# Designing a minibinder for a Deinococcus DUF4384 domain-containing protein

Target sequence: MGLTACGTDSAPVAGAPRAELGLTPSPLRAGDPLTFSLTLSGTPAPWNVALFVENPDGEIQQLLPNRLRTSPVTLAPGAAYQFPGAGAEIQLRAGEPLGTHTALLFAAPAPLNLDGISAYAGAQAAFATVSVQGRGHLETELLTRLRTAGPGVSTLLRFDITR

Starting binder: GKIIREEFVKEYYADDNTSFYIILVIEELKGIILLSTYKIERKKDDKGDVTDEVIEKNTFVAEDEKEANEYAEQLIEELRQ

A model of the two together, with the target as the first chain:
């Protein structure tokens, strides 16, 4: 194997690793089917993701991974990942409670450690319920776990469901 | 967390009564260094009262303050374009 010339041929420098989270439709009304758009930039490789939503009552559900998608979801840099995807077994609909919701996306190159974070309420639940008290504690706990495994990012997005 | 750096990055308008601004924060939380940007929606109602709400927050877990500051400079430059 010959030596390659010095210097890098890497793509133009991206900024810091960053995850972004979008939601359609906007504005979101009760009864609307909804889709999250997840993107990752500034990384050399796909990263593992987890997605959560806090409702106005403070209850948090884990949307990714979920009962129908238990395998880790990875997000390639530069590509948009739609959840739910086309033809997916899960459909998301905006519903009660109305008001302010907060979506939280975490991404890291290492597999995300979600032990003790959530549990399914029963055999029929598609999404696990987060057991830590509140979004702030969830964010702190997961950011702390990401640090021990290497770099990581999170994204928080506020959205409202109205009549 | 302990604030290490906090900067106003930019402001832009949606209409006469709604604007957005971005701030950048570097903080230490439980021994980790976090670089965050906040997108804040500012609304003015009919009575002239102003409210601010964080509508988006992006956080990067940095290895140390040096890395956080290096990325902060890149991010500020990018966002101000």
């Amino acid at each position: 194997m010959g030596l390659t010339a010095c210097g890098t041929d890497s793509a133009p420098v991206a900024g810091a690793p960053r995850a972004e989270l979008g939601l359609t439709p906007s504005p979101l009304r009760a009864g609307d089917p909804l889709t999250f758009s997840l993107t990752l930039s500034g990384t050399p490789a796909p990263w593992n993701v987890a997605l959560f939503v806090e409702n106005p009552d403070g209850e948090i559900q884990q949307l990714l991974p979920n009962r129908l998608r238990t395998s880790p979801v990875t997000l390639a840099p530069g590509a948009a990942y739609q959840f739910p995807g086309a033809g997916a077994e899960i459909q998301l609909r905006a519903g009660e409670p109305l008001g302010t919701h907060t979506a939280l996306l975490f991404a890291a190159p290492a597999p995300l450690n979600l032990d003790g974070i959530s549990a399914y309420a029963g055999a029929q639940a598609a999404f696990a319920t987060v057991s830590v008290q509140g979004r702030g504690h969830l964010e702190t706990e997961l950011l702390t776990r990401l640090r021990t495994a290497g770099p990581g990012v999170s994204t928080l997005l506020r959205f409202d469901i109205t009549r | 967390g302990k604030i290490i750096r906090e900067e106003f990055v930019k402001e832009y308008y949606a209409d006469d009564n709604t604007s957005f601004y971005i701030i950048l924060v570097i903080e230490e939380l439980k021994g980790i260094i976090l670089l965050s940007t906040y997108k804040i929606e500012r609304k003015k109602d009919d009575k002239g009262d102003v409210t601010d709400e964080v509508i988006e927050k992006n956080t990067f877990v940095a290895e140390d303050e040096k890395e956080a500051n290096e990325y902060a400079e890149q991010l500020i430059e990018e966002l101000r374009q």

Every structure and change in binding described here is a computer prediction, not a laboratory measurement.

## 1. Positions 32, 53 and 71

Does changing isoleucine 32 to glutamate, glutamate 53 to aspartate and tyrosine 71 to valine make a better binder? No, it is predicted to make a far worse one.

Binder strand position 32 still rests against target Thr144 and Arg147, but burying a charge there may be costly. Asp53 keeps the salt bridge to target Arg158. On the binder's helix, Tyr71 covers target Gly15, Ala16 and Pro17, whereas the smaller valine reaches only Ala16.

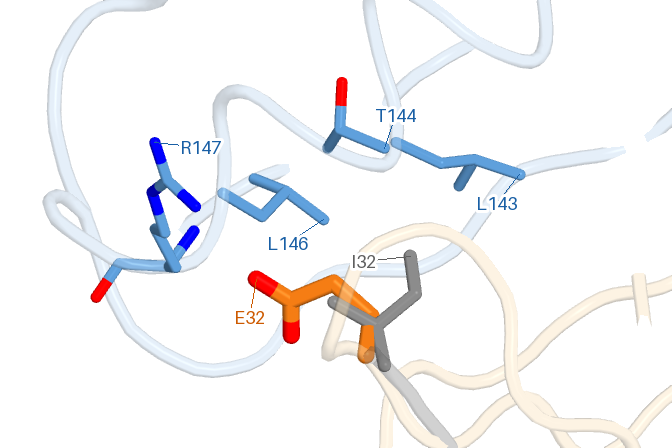
Isoleucine 32 to glutamate near target Leu143, Thr144 and Arg147, with the old side chain gray, the new one orange and target residues blue. Throughout, dashed lines are the polar contacts of just the one model drawn; only those that persist from model to model count as bonds in the text.

## 2. Positions 30, 57 and 75

Could lysine 30 to proline, lysine 57 to serine and leucine 75 to phenylalanine weaken the interaction? Yes, the predicted weakening is large.

Binder loop position 30 lets go of target Thr140. On the binder's fourth strand, Ser57 keeps the backbone hydrogen bond to target Leu156 but loses lysine's salt bridge to target Glu139. Phe75 settles against target Arg18, apparently without compensating.

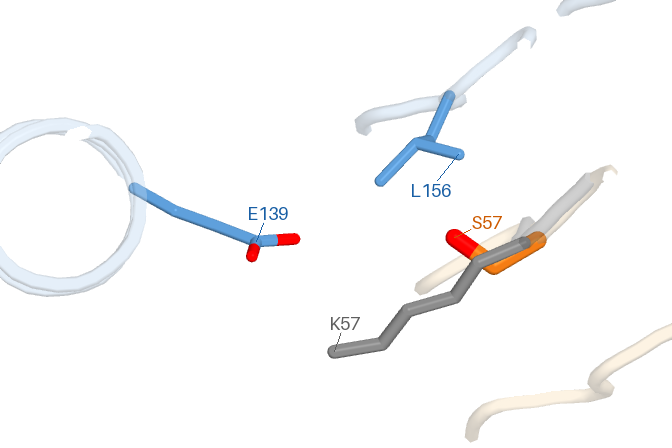
Lysine 57 to serine, with target Glu139 and Leu156.

## 3. Positions 34 and 56

Is the candidate with leucine 34 to phenylalanine and glutamate 56 to leucine worth pursuing? No, it is expected to bind worse.

Binder position 34 lies against target Leu143 with either side chain, and position 56 only grazes the target's strand around Leu156. These contacts do not explain the decline.

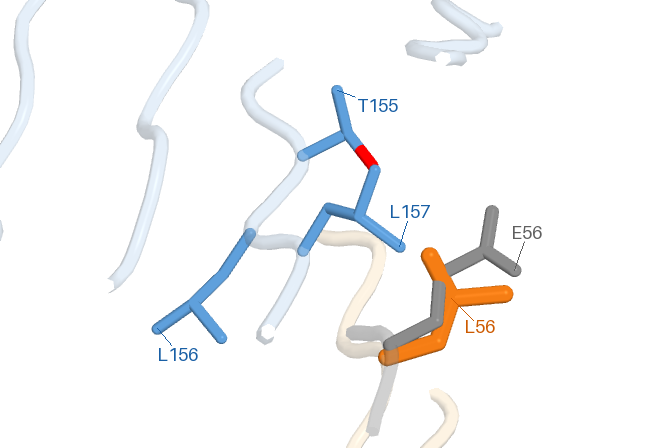
Glutamate 56 to leucine, with target Thr155, Leu156 and Leu157.

## 4. Positions 29 and 57

Does the binder hold the target better with leucine 29 to arginine and lysine 57 to glutamate? No, far worse in the model.

Binder Arg29 adds a hydrogen bond to target Thr140. Glu57, however, puts a negative charge beside target Glu139, probably turning attraction into repulsion.

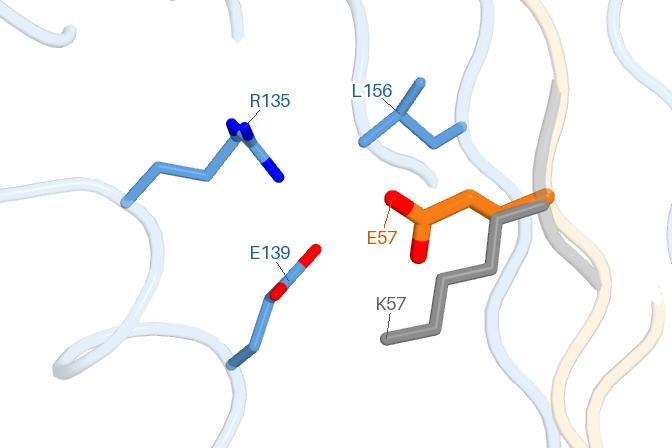
Lysine 57 to glutamate, with target Arg135, Glu139 and Leu156.

## 5. Positions 53, 56 and 75

Is affinity gained or lost with glutamate 53 to asparagine, glutamate 56 to glycine and leucine 75 to alanine? The prediction is a loss.

Neutral Asn53 cannot form the binder's salt bridge to target Arg158, and binder Ile55 also stops packing there. Positions 56 and 75 have little contact to lose, though glycine may loosen the binder's strand.

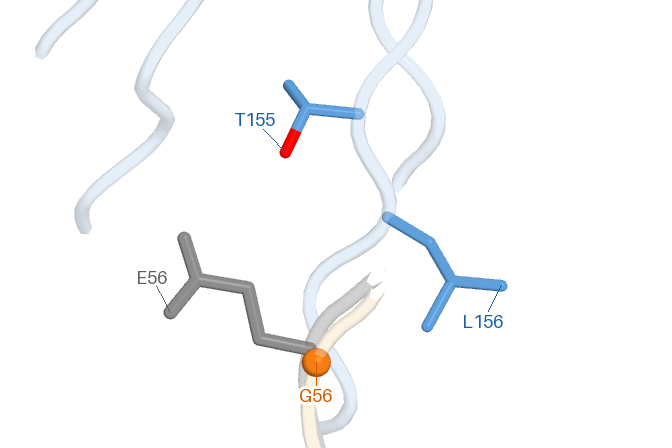
Glutamate 56 to glycine, with target Thr155 and Leu156.

## 6. Positions 29, 34 and 74

Do leucine 29 to tyrosine, leucine 34 to phenylalanine and glutamine 74 to lysine give stronger, weaker or unchanged binding? Weaker, by prediction.

Binder Tyr29 and Phe34 keep their predecessors' contacts with target Thr140 and Leu143, while position 74 still only brushes the target loop around Ala14. Binder Ile55 slips off target Arg158. Phe34 also appears in candidate 3, so its bulk is a suspect, but the cause is unclear.

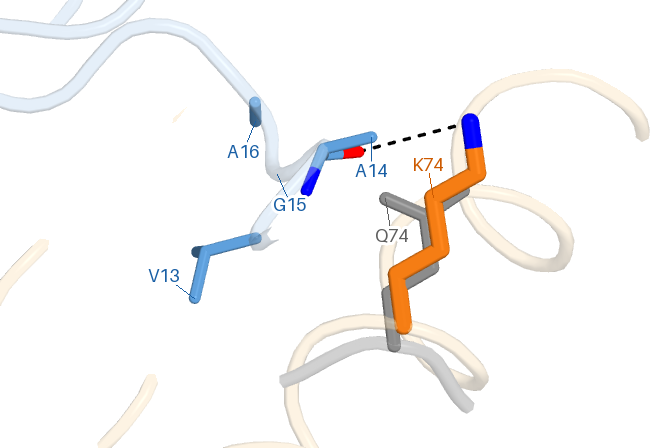
Glutamine 74 to lysine, with target Val13, Ala14, Gly15 and Ala16.

## 7. Positions 58 and 60

Does changing asparagine 58 to histidine and phenylalanine 60 to tyrosine make a better binder? Yes, the model says it does.

On the binder's fourth strand, Asn58 hydrogen-bonds to target Thr155. His58 packs against that residue and reaches a neighboring target strand, hydrogen-bonding to Arg18, Glu20 and the Ala19 backbone. A ring that can both donate and accept hydrogen bonds plausibly suits this polar patch. Binder Tyr60 stays on target Pro17 and trades Val153 for Ala16. The two share the credit, and this candidate becomes the parent sequence.

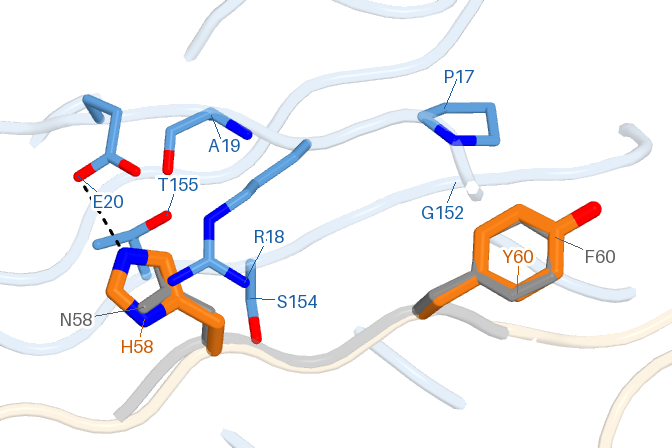
Asparagine 58 to histidine and phenylalanine 60 to tyrosine, with target Pro17, Arg18, Ala19, Glu20 and Thr155.

## 8. Positions 55, 56 and 57

Could isoleucine 55 to valine, glutamate 56 to phenylalanine and lysine 57 to glutamine weaken the interaction? Yes, weaker binding is expected.

Binder Val55 preserves the contacts with target Arg158. Phe56 relieves a like-charge pairing with target Glu20 but gives up packing on target Leu157. The likelier costs are that Gln57 loses the salt bridge to target Glu139 and His58 loses its hydrogen bonds to target Arg18 and Glu20.

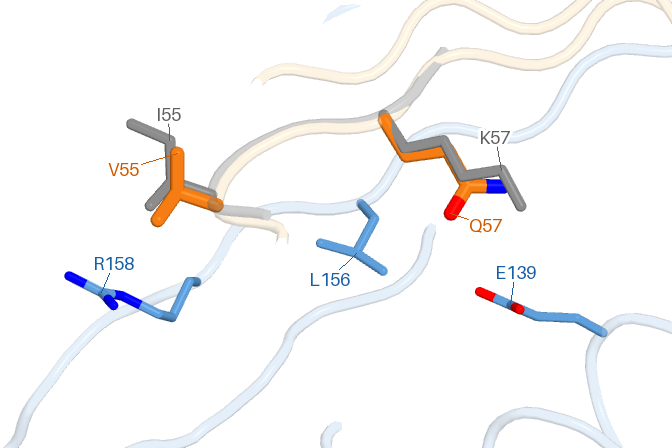
Lysine 57 to glutamine and isoleucine 55 to valine, with target Glu139, Leu156 and Arg158.

## 9. Positions 6, 32 and 61

Is the candidate with glutamate 6 to lysine, isoleucine 32 to leucine and valine 61 to isoleucine worth pursuing? Not for binding, which is predicted to stay about the same.

Binder position 6 makes no lasting target contact. Leu32 and Ile61 both gain target Leu143, but Leu32 leaves target Thr144 and Ile61 leaves target Arg147, so the exchanges may cancel. The parent sequence stays.

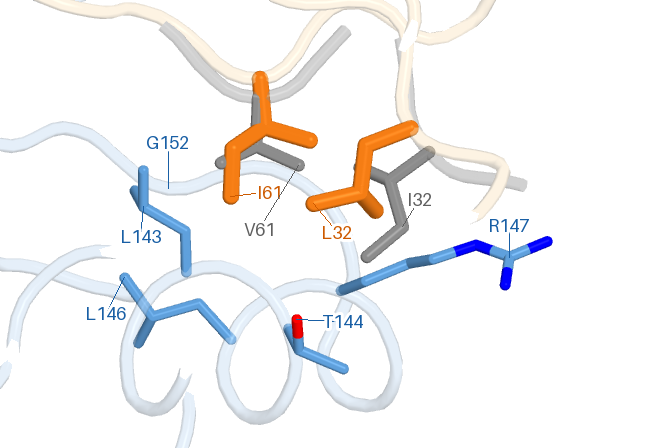
Valine 61 to isoleucine and isoleucine 32 to leucine, with target Leu143, Thr144, Leu146 and Arg147.

## 10. Positions 41 and 57

Does the binder hold the target better with glutamate 41 to asparagine and lysine 57 to leucine? No, its computed binding is much worse.

Both substitutions remove salt bridges, from binder position 41 to target Arg158 and from position 57 to target Glu139. Leu57 packs against target Leu156, but this seems a poor replacement for charge pairing.

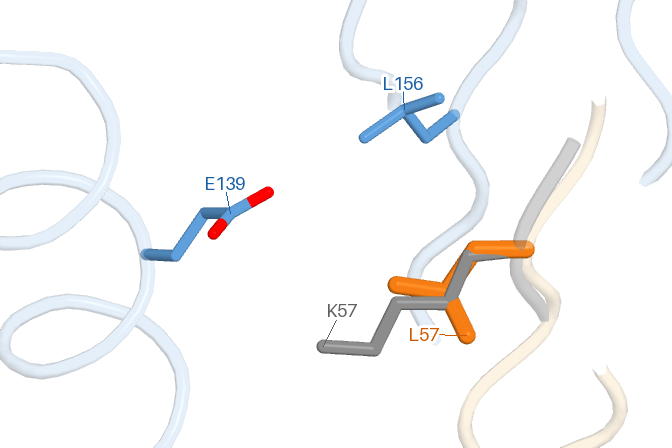
Lysine 57 to leucine, with target Glu139 and Leu156.

## 11. Positions 34 and 63

Is affinity gained or lost with leucine 34 to valine and glutamate 63 to arginine? Neither, as predicted affinity is about the same.

Binder Val34 gives up a marginal touch on target Leu143, while binder Ile32 and Val61 now pack there, perhaps compensating. In a binder loop, Arg63 loses a backbone hydrogen bond to target Arg147. Neither substitution is kept.

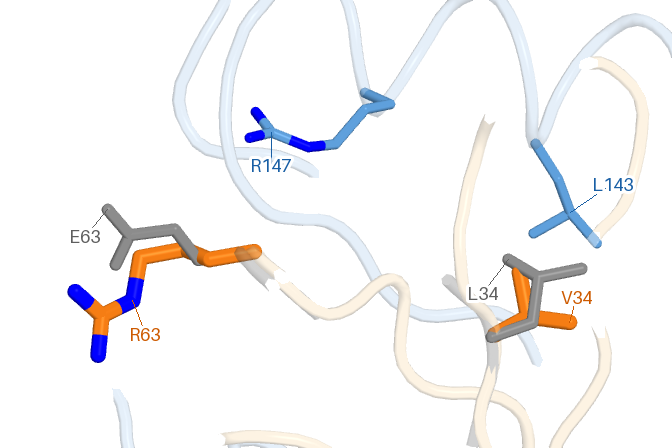
Glutamate 63 to arginine and leucine 34 to valine, with target Leu143 and Arg147.

## 12. Positions 57, 60 and 61

Do lysine 57 to glutamate, tyrosine 60 to leucine and valine 61 to threonine give stronger, weaker or unchanged binding? Much weaker, in the model.

Binder Glu57 again faces target Glu139, and Leu60 exchanges target Ala16 for Val153. Polar Thr61 adds a hydrogen bond to the target's Gly152 backbone but loses valine's packing on target Leu146 and Arg147. Repulsion and lost packing may both contribute.

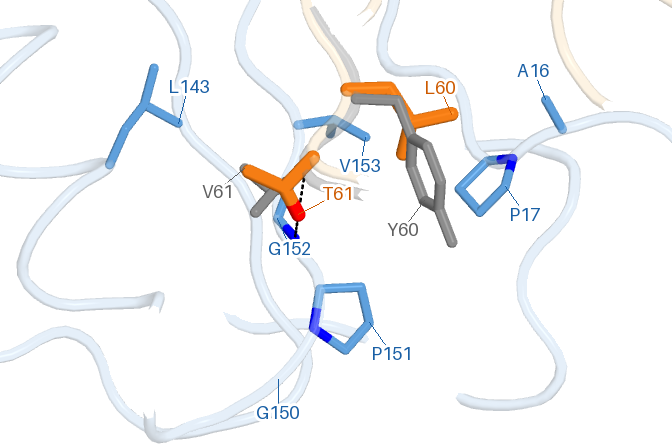
Valine 61 to threonine and tyrosine 60 to leucine, with target Ala16, Pro17, Gly152 and Val153.

## 13. Positions 32, 55 and 61

Does changing isoleucine 32 to methionine, isoleucine 55 to valine and valine 61 to isoleucine make a better binder? Yes, binding is predicted to improve.

Binder Met32 adds target Leu143 while keeping Thr144 and Arg147. Ile61 also adds target Leu143, keeping Leu146, Arg147 and Gly152, and Val55 still holds target Arg158. Ile61 brings no net gain alongside Leu32 in candidate 9, so flexible methionine may be its better partner on this target helix, though no substitution is tested alone. All three pass into the new parent sequence.

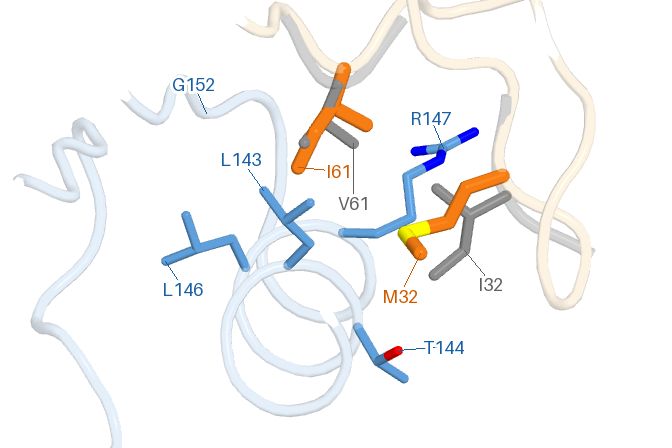
Valine 61 to isoleucine and isoleucine 32 to methionine, with target Leu143, Thr144, Leu146 and Arg147.

## 14. Positions 4 and 53

Could isoleucine 4 to leucine and glutamate 53 to aspartate weaken the interaction? Unlikely, since modelled binding stays similar.

Binder position 4 has no steady hold on the target, and Asp53 retains the salt bridge to target Arg158. Either acid seems to serve, which points toward the other substitutions as the trouble in candidate 1. The parent sequence is unchanged.

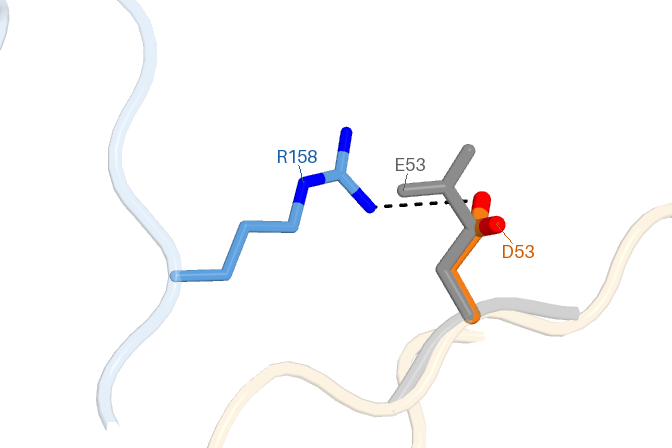
Glutamate 53 to aspartate, with target Arg158.

## 15. Positions 32, 41 and 61

Is the candidate with methionine 32 to glutamine, glutamate 41 to lysine and isoleucine 61 to methionine worth pursuing? No, its predicted binding is worse.

Polar Gln32 on the binder loses target Leu143 and Thr144, and Lys41 cannot pair with positive target Arg158. Met61 keeps its backbone bond to target Gly152 but no longer packs on it. Any of these could matter.

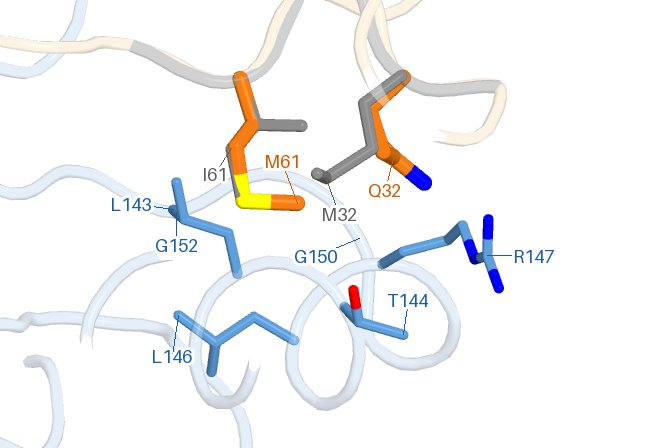
Isoleucine 61 to methionine and methionine 32 to glutamine, with target Leu143, Thr144, Arg147 and Gly152.

## 16. Positions 56 and 58

Does the binder hold the target better with glutamate 56 to proline and histidine 58 to glycine? No, it is expected to do far worse.

The model cannot place this binder reliably, so its contacts are unknown. Glycine removes the ring that engages target Arg18, Glu20 and Thr155, and proline probably distorts the binder strand that pairs with the target.

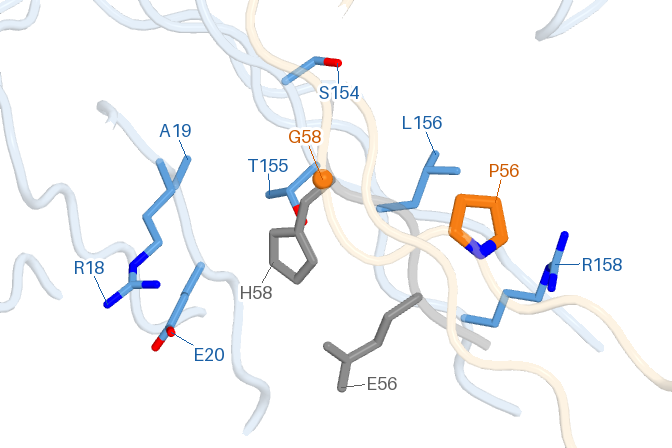
Histidine 58 to glycine and glutamate 56 to proline, with target Arg18, Glu20, Thr155 and Leu156.

## 17. Positions 53, 61 and 75

Is affinity gained or lost with glutamate 53 to histidine, isoleucine 61 to methionine and leucine 75 to proline? It is lost, according to the prediction.

Binder His53 touches target Arg158 without a salt bridge. Met61 shifts its packing from target Leu143 and Gly152 toward Pro151. Pro75 loses a faint contact with target Arg18 and may disturb the binder's helix.

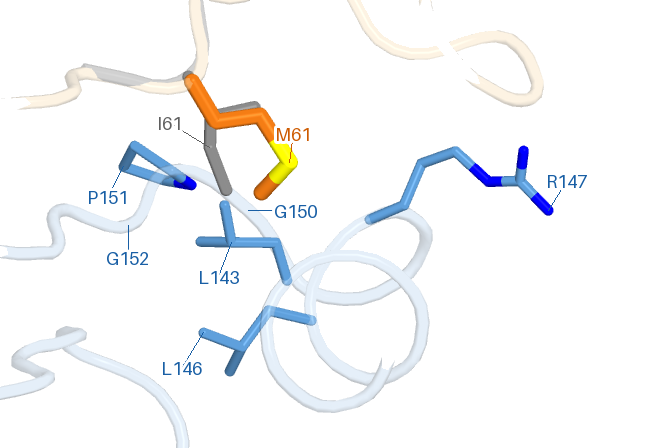
Isoleucine 61 to methionine, with target Leu143, Leu146, Pro151 and Gly152.

## What this target wants

Candidate 13 is the best overall, with a confidently modelled interface and better predicted binding than the start. It carries Met32, Val55, His58, Tyr60 and Ile61.

Final binder: GKIIREEFVKEYYADDNTSFYIILVIEELKGMILLSTYKIERKKDDKGDVTDEVVEKHTYIAEDEKEANEYAEQLIEELRQ

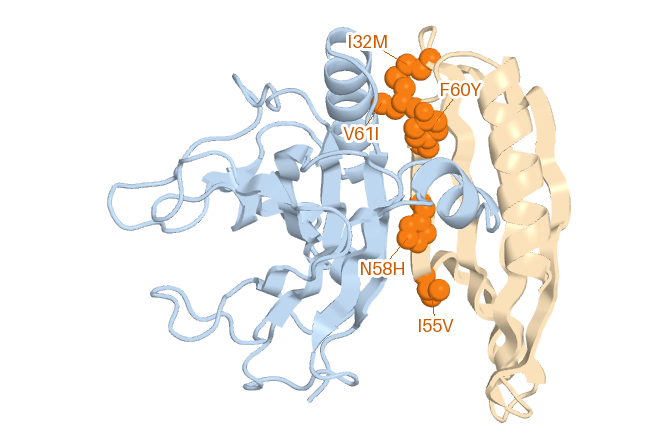
The final complex, with the target pale blue, the binder pale orange and side chains that differ from the start as orange spheres.

The predictions favor an intact binder strand whose positions 55, 57, 59 and 61 make backbone hydrogen bonds to target Arg158, Leu156, Ser154 and Gly152. Around it, they favor complementary charges: binder Lys57 facing target Glu139, and Glu41 plus an acid at 53 facing target Arg158. Every candidate that gives up one of these salt bridges fares worse, though always with other substitutions present.

They also favor hydrophobic Met32 and Ile61 against the target helix at Leu143 and Arg147, His58 beside target Arg18, Glu20 and Thr155, and aromatic rings at binder positions 60 and 71 over the target loop from Gly15 to Pro17.

As far as these combined substitutions can show, the things to avoid in the binder are an acid at 57, polar side chains at 32 or 61, methionine at 61, phenylalanine at 34, and proline or glycine in the pairing strand.